# Side-chain swaps in a minibinder against a DUF2846 domain-containing protein

The target was a DUF2846 domain-containing protein from a Rhodospirillaceae bacterium.

Target sequence: MKPRLSVLGIFLFGLALSACAGRPPYGDAKLWLEEIDPGKGRIFVYRNRNPLTMFFPFTFVFDGKEVADFHSGTGFYRDVKTGKHTITFNRGKQKMDISVPEQGQMFIRYNMVSDASDPTNMAVSVIPPKEGDREMERTILIEGTLPPDRGVRIYF

Starting binder sequence: LNVANLEVVFAFEREPQDVYLFRMPDGNYLVGYLNLGAEDLEPKVIDVDPDDFNLADFEEYGFSDEALDAIDRIVTQ

Predicted structure:
């Protein structure tokens, strides 16, 4: 059986017609993510779509460093050292400690606090993996999340 | 921009583009959109005066026909 040639031919032809579209949703991109290295875990950081906050990027601050700005309906991931880390938010006024599991995944959701008078005031939550995976399905992955341009993996 | 005073009157969330129509207290509208699949993720805002509305001015943004129809229907009520 030559699934590589058949799949590659169809894949390349289809991608030539649509692959210039840009950033993928998490539901598609997760099929192409590389395995997590030993000593590391993967954190997904995301925002659900919210019309009231679409005008404002949120900033992910991780272990005292600004890592990424991201918009309504977007997310990203980082592979980080296993163990304890700190997320700061709301202009440094709030902190959340997390424990990143060995070769595991965590989902971290940013939402507007229910009071719309300050749409930049954030609620940050650790979301159970099954719920986070489902909720991110239509979230667009940004930076560090390009689909592989290396072609199709062949399983034997 | 005070988002607490905006009423969301339409939302069209079709990957890769999100399009929203807001009603303002003064009776004007805003069209807000993000092209989440594009290189430029900066949100865009279009002020809409219902007394000077022309749907042809919206042809350049790549909105779906459904979104354009909804904007037209709501703004010209």
């Amino acid at each position: 059986m030559k699934p590589r040639l058949s799949v590659l031919g169809i894949f390349l032809f289809g991608l030539a017609l649509s692959a210039c579209a840009g950033r993928p949703p998490y539901g598609d991109a997760k099929l192409w993510l590389e395995e997590i290295d030993p000593g590391k875990g993967r954190i997904f950081v995301y925002r659900n779509r919210n019309p009231l906050t679409m005008f404002f990027p949120f900033t992910f601050v991780f272990d005292g460093k600004e890592v990424a700005d991201f918009h309504s309906g977007t997310g990203f991931y980082r592979d980080v050292k296993t163990g304890k880390h700190t997320i700061t938010f709301n202009r440094g006024k709030q902190k959340m400690d997390i424990s990143v599991p060995e070769q595991g995944q965590m989902f971290i959701r940013y939402n507007m606090v229910s009071d719309a008078s300050d749409p930049t005031n954030m609620a940050v939550s650790v979301i159970p993996p099954k719920e986070g995976d489902r909720e991110m399905e239509r979230t667009i992955l940004i930076e560090g999340t390009l689909p592989p341009d290396r072609g199709v993996r062949i399983y034997f | 921009l005070n988002v607490a005073n905006l009423e969301v009157v339409f939302a069209f969330e079709r990957e890769p583009q999100d399009v929203y129509l807001f009603r303002m207290p003064d009776g004007n509208y805003l069209v807000g959109y993000l092209n989440l699949g594009a290189e430029d993720l900066e949100p865009k805002v279009i002020d809409v005066d219902p007394d000077d509305f022309n749907l042809a001015d919206f042809e350049e943004y790549g909105f779906s026909d459904e979104a354009l129809d909804a904007i037209d229907r709501i703004v010209t009520q």

All structures and effects on binding were predicted in silico rather than measured.

## Trial 1: p.Tyr20Trp

Binder Tyr20, on strand 2, lay against target Pro51 and Met54. The swap to tryptophan was predicted to be strongly deleterious relative to the starting design. The variant could not be placed reliably on the target, possibly because the larger ring did not fit.

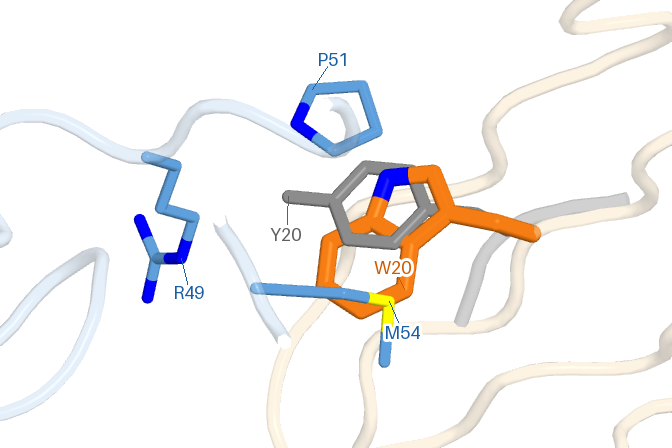
The p.Tyr20Trp swap near target Arg49, Pro51 and Met54, with the old side chain gray, the new one orange and target residues blue. Only one of the repeated predictions is pictured each time, with dashes for its possible hydrogen bonds; the description keeps to bonds found in a majority of the models.

## Trial 2: p.Arg14Glu + p.Glu15Pro

In a binder loop, Arg14 grazed target Arg138, and Glu15 grazed target Arg138 and Ile140. The double swap outperformed the starting design in silico and became the current lead. Glu14 formed a salt bridge with Arg138, Pro15 rested on Ile140, and binder Leu36 gained a backbone hydrogen bond to target Arg23. Turning charge repulsion into attraction plausibly helped, although neither swap was tested alone.

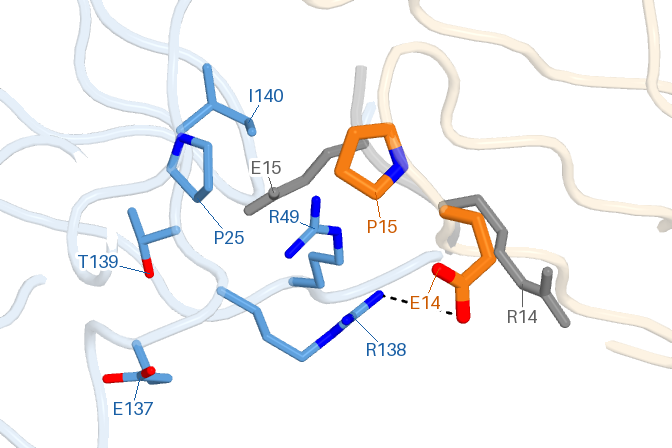
The p.Arg14Glu + p.Glu15Pro swaps near target Arg138 and Ile140.

## Trial 3: p.Gly37Met

Binder loop residue Gly37 had only marginal contact with target Arg23 in the current lead. Methionine was predicted to be beneficial and was kept. It packed against target Arg23 and Ile140, while binder Pro15 lost its contact with Ile140. The flexible, nonpolar side chain probably covered surface that glycine could not reach.

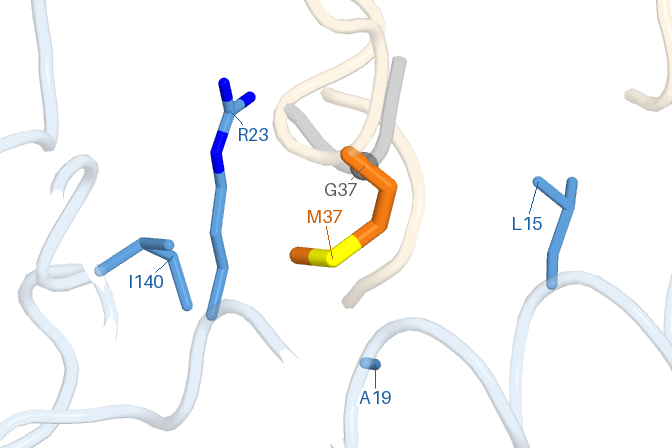
The p.Gly37Met swap near target Arg23 and Ile140, with the old binder superimposed on the new pose.

## Trial 4: p.Asp18Asn

On binder strand 2, Asp18 lay against target Arg49 in a salt bridge. The predicted effect of asparagine was strongly negative. Asn18 scarcely reached Arg49, and binder Glu13 and Glu14 lost their bonds to target Arg138. Because the two side chains are similar in size, the missing charge was the likely cause.

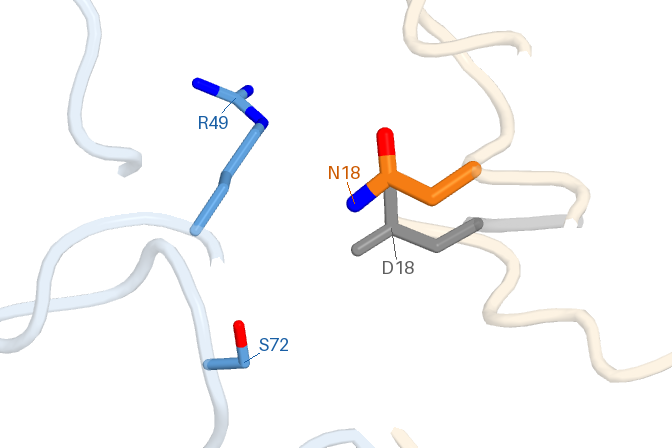
The p.Asp18Asn swap beside target Arg49 and Ser72.

## Trial 5: p.Leu41Asn

Binder loop residue Leu41 touched target Arg23, His71 and Ile142, and its backbone hydrogen-bonded to His71. The asparagine variant underperformed the current lead in silico. Asn41 only brushed Arg23 and His71, and binder Leu36 and Met37 lost interactions with Arg23. Leucine's nonpolar bulk may have helped seat the whole loop.

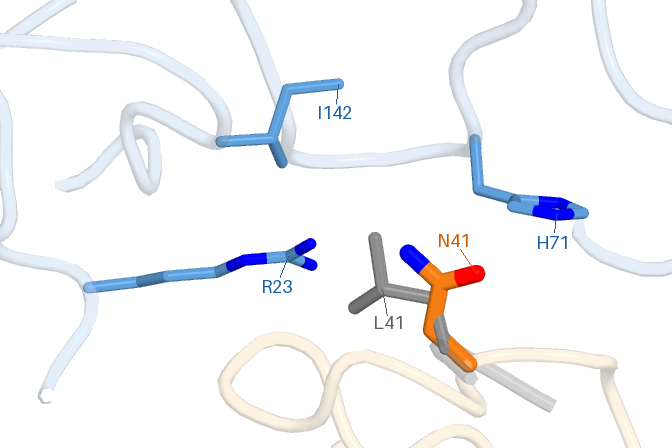
The p.Leu41Asn swap with target Arg23, His71 and Ile142.

## Trial 6: p.Phe22Tyr

Phe22, on binder strand 2, rested against target Pro51 and Phe55. Tyrosine was predicted to be helpful and was carried forward. It retained both contacts and added a hydrogen bond to the Pro51 backbone, suggesting that the hydroxyl anchored a ring that already fitted. The binder's N-terminal contacts also changed: Asn2 and Ala4 met target Pro119, while Val3 traded target Phe56 and Pro119 for Leu52.

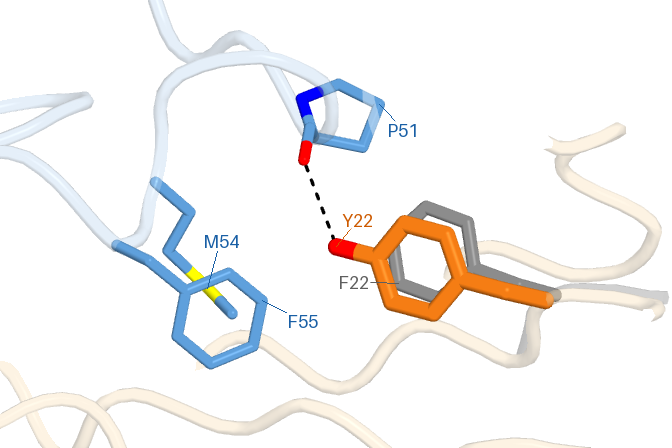
The p.Phe22Tyr swap near target Pro51, Met54 and Phe55.

## Trial 7: p.Tyr20Leu + p.Leu36Gln

Binder Tyr20 contacted target Pro51 and Met54, while binder loop residue Leu36 touched target Ile140 and made a backbone hydrogen bond to target Arg23. Together, the swaps were predicted to be very harmful. The pose shifted, with Leu20 against target Pro51, Leu52 and Met54. Gln36 hydrogen-bonded to target Arg49 and the Ser72 backbone and touched Gly73, Thr74 and Ile140. These added contacts did not explain the result, although the binder's N-terminus did lose contacts with target Leu52 and Pro119. Neither swap could be blamed alone.

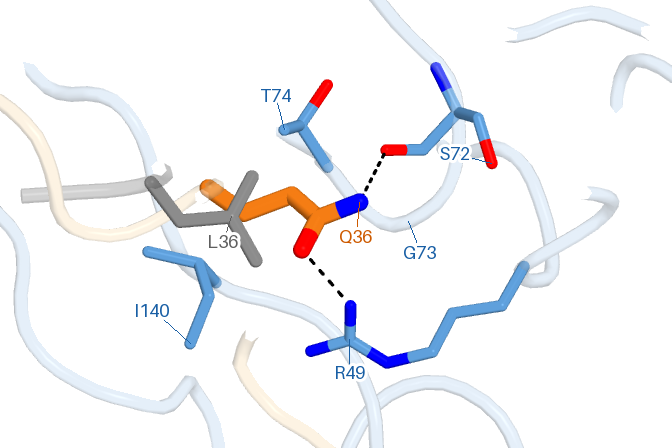
The p.Leu36Gln swap among target Arg49, Ser72, Gly73, Thr74 and Ile140.

## Trial 8: p.Tyr20Gly + p.Ala38Trp

Binder Tyr20 covered target Pro51 and Met54, and the backbone of binder loop residue Ala38 hydrogen-bonded to target Arg23. In silico, the variant underperformed the current lead by a wide margin. No dependable arrangement of the complex emerged. Removing the tyrosine ring, crowding the loop, or both could have been responsible.

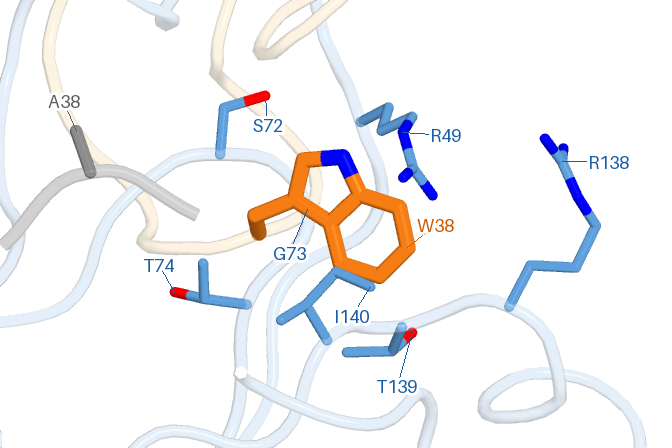
The p.Ala38Trp swap near target Arg49, Thr74 and Ile140, with the variant superimposed on the earlier design's pose.

## Trial 9: p.Val3Ala

Val3, in the binder's N-terminal loop, sat against target Leu52 and Phe55. Shortening it had a negative predicted effect. Ala3 only skimmed Leu52, and its neighbors Asn2 and Ala4 left target Pro119. Valine's branched side chain probably helped hold this segment on the hydrophobic surface.

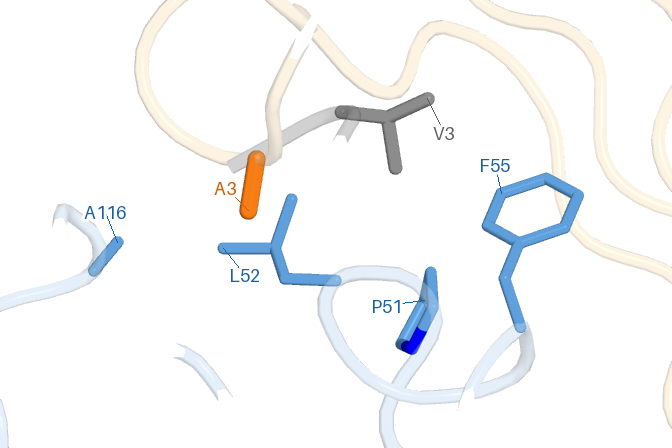
The p.Val3Ala swap near target Leu52 and Phe55.

## Trial 10: p.Glu39Asp + p.Leu41Phe

The backbone of binder loop residue Glu39 hydrogen-bonded to target Arg23, and binder Leu41 engaged target Arg23, His71 and Ile142. This pair of swaps was predicted to be deleterious. Asp39 hardly touched Arg23, while Phe41 kept leucine's packing and added target Thr74 but lacked the backbone bond to His71. The lost hydrogen bonds may have outweighed the added packing, though the swaps were not separated.

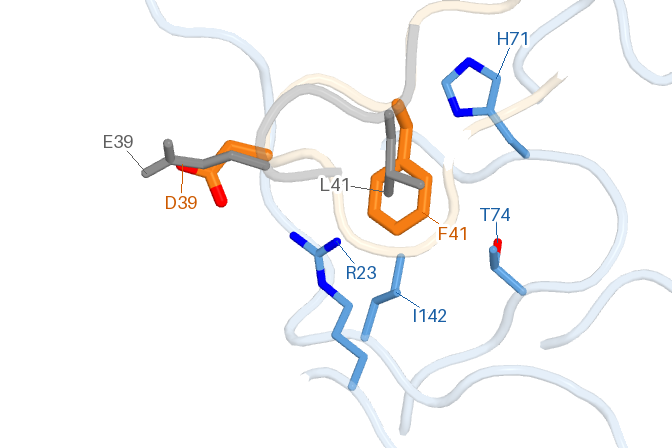
The p.Glu39Asp + p.Leu41Phe swaps with target Arg23, His71, Thr74 and Ile142.

## Trial 11: p.Asp18Lys

Binder Asp18 was salt-bridged to target Arg49 in the current lead. Lysine was predicted to be severely harmful. No reliable pose was found, but repulsion by Arg49 was a reasonable inference. Together with the asparagine result, this pointed to a need for negative charge here.

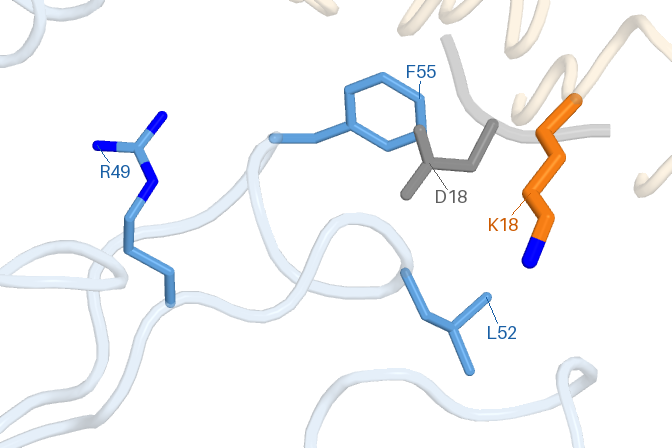
The p.Asp18Lys swap with target Arg49, Leu52 and Phe55.

## Trial 12: p.Glu13Phe

Binder loop residue Glu13 lay along target Arg49 and made a backbone hydrogen bond to target Arg138. With phenylalanine, the design greatly underperformed in silico. Phe13 still touched Arg49, but both the backbone bond and binder Glu14's salt bridge to Arg138 disappeared. An acidic side chain probably suited this arginine-rich patch better and helped position the loop.

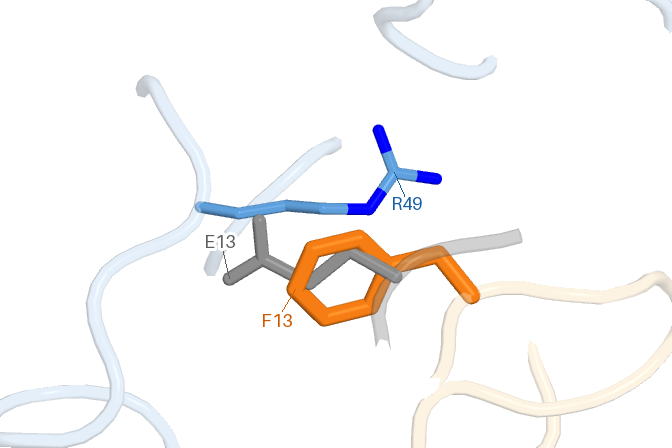
The p.Glu13Phe swap beside target Arg49.

## Trial 13: p.Lys44Arg

Lys44, on binder strand 4, made glancing contact with target Phe55. Arginine was predicted to be neutral and was not adopted. Its contact was equally faint, so exchanging one positive side chain for another probably mattered little there.

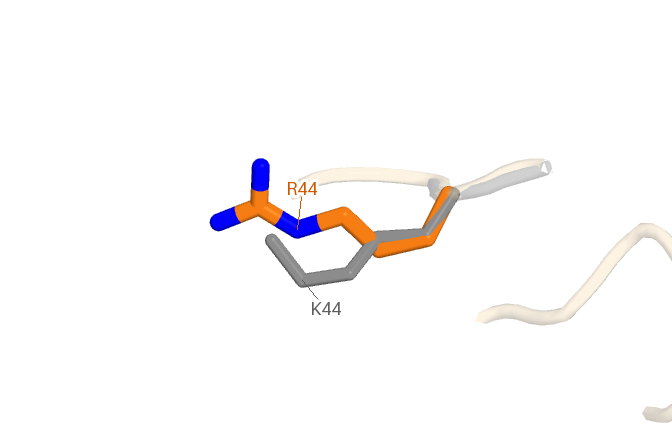
The p.Lys44Arg swap, with no target residue close enough to draw.

## Trial 14: p.Asn2Phe

Asn2, in the binder's N-terminal loop, rested on target Pro119. The predicted effect of phenylalanine was negative. Phe2 found no stable partner, binder Ala4 lost Pro119, and binder Val3 exchanged target Phe55 for Phe56 and Pro119. The ring may have disturbed the segment without contributing any packing itself.

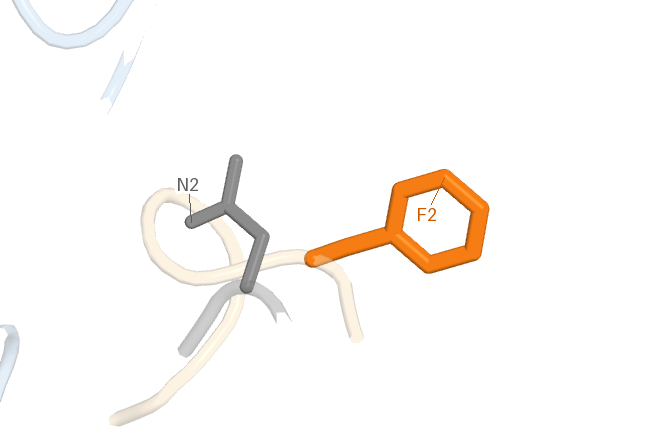
The p.Asn2Phe swap, with the old binder superimposed on the new pose and no target residue close enough to draw.

## Trial 15: p.Tyr33Trp

On binder strand 3, Tyr33 just reached target Met54. Tryptophan was predicted to be harmless, and the current lead stayed unchanged. Trp33 also only grazed Met54, so this position was probably too peripheral to matter. The binder's Asn2 and Ala4 lost target Pro119 here too, suggesting that this loss alone did not explain earlier setbacks.

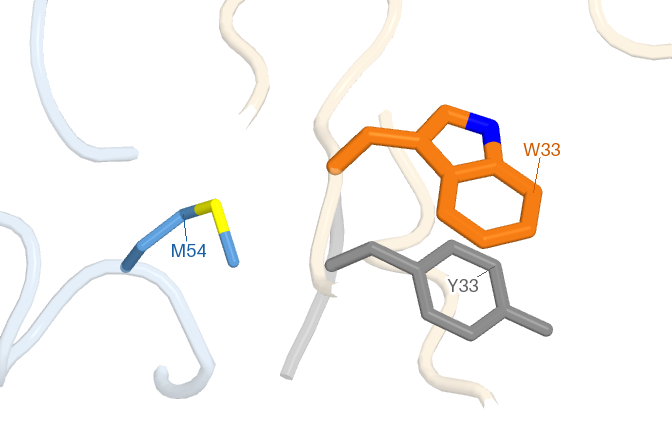
The p.Tyr33Trp swap near target Met54.

## Trial 16: p.Leu36Ile + p.Leu41Lys

Binder Leu36 contacted target Arg23 and Ile140, and binder Leu41 contacted target Arg23, His71 and Ile142. The double swap underperformed the current lead in silico. Ile36 packed against target Gly73, Thr74 and Ile140, but Lys41 only brushed His71. Binder positions 36 and 39 lost their backbone bonds to Arg23, and Glu39 approached the like-charged target Glu143. Lysine may have been unfavorable beside Arg23, although its effect was not isolated.

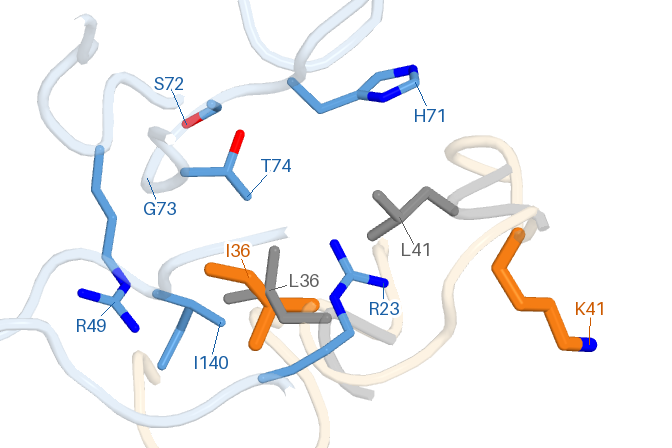
The p.Leu36Ile + p.Leu41Lys swaps near target Arg23, His71, Thr74 and Ile140.

## Final design and predicted preferences

The best design came from trial 6 and carried p.Arg14Glu + p.Glu15Pro + p.Phe22Tyr + p.Gly37Met. It far outperformed the starting design in silico, and its interface was predicted with confidence.

Final binder sequence: LNVANLEVVFAFEEPPQDVYLYRMPDGNYLVGYLNLMAEDLEPKVIDVDPDDFNLADFEEYGFSDEALDAIDRIVTQ

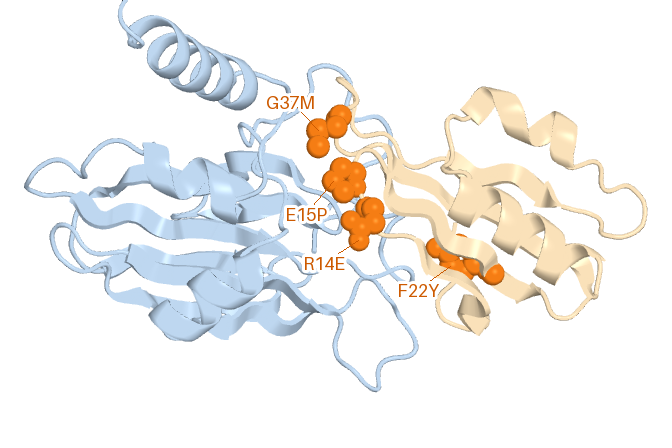
The final complex, with the target pale blue, the binder pale orange and side chains that differ from the start as orange spheres.

The predictions favored acidic binder residues facing target Arg49 and Arg138. Single swaps supported Asp18 and Glu13, whereas Glu14 was tested only together with Pro15.

Against the target's hydrophobic patch of Pro51, Leu52, Met54 and Phe55, they favored binder Val3, Tyr20 and Tyr22, the last combining ring packing with a hydrogen bond to the target backbone. Around target Arg23, His71, Ile140 and Ile142, they favored nonpolar Met37 and Leu41 in a binder loop whose backbone hydrogen-bonded to Arg23 and His71. Binder positions 33 and 44 tolerated conservative swaps.

The binder changes to avoid, by these predictions, were removing the negative charge at 13 or 18, shortening Val3, placing a bulky ring at 2, and replacing Tyr20 or Leu41. Every variant at those last two positions underperformed in silico, although only p.Tyr20Trp and p.Leu41Asn were tested alone.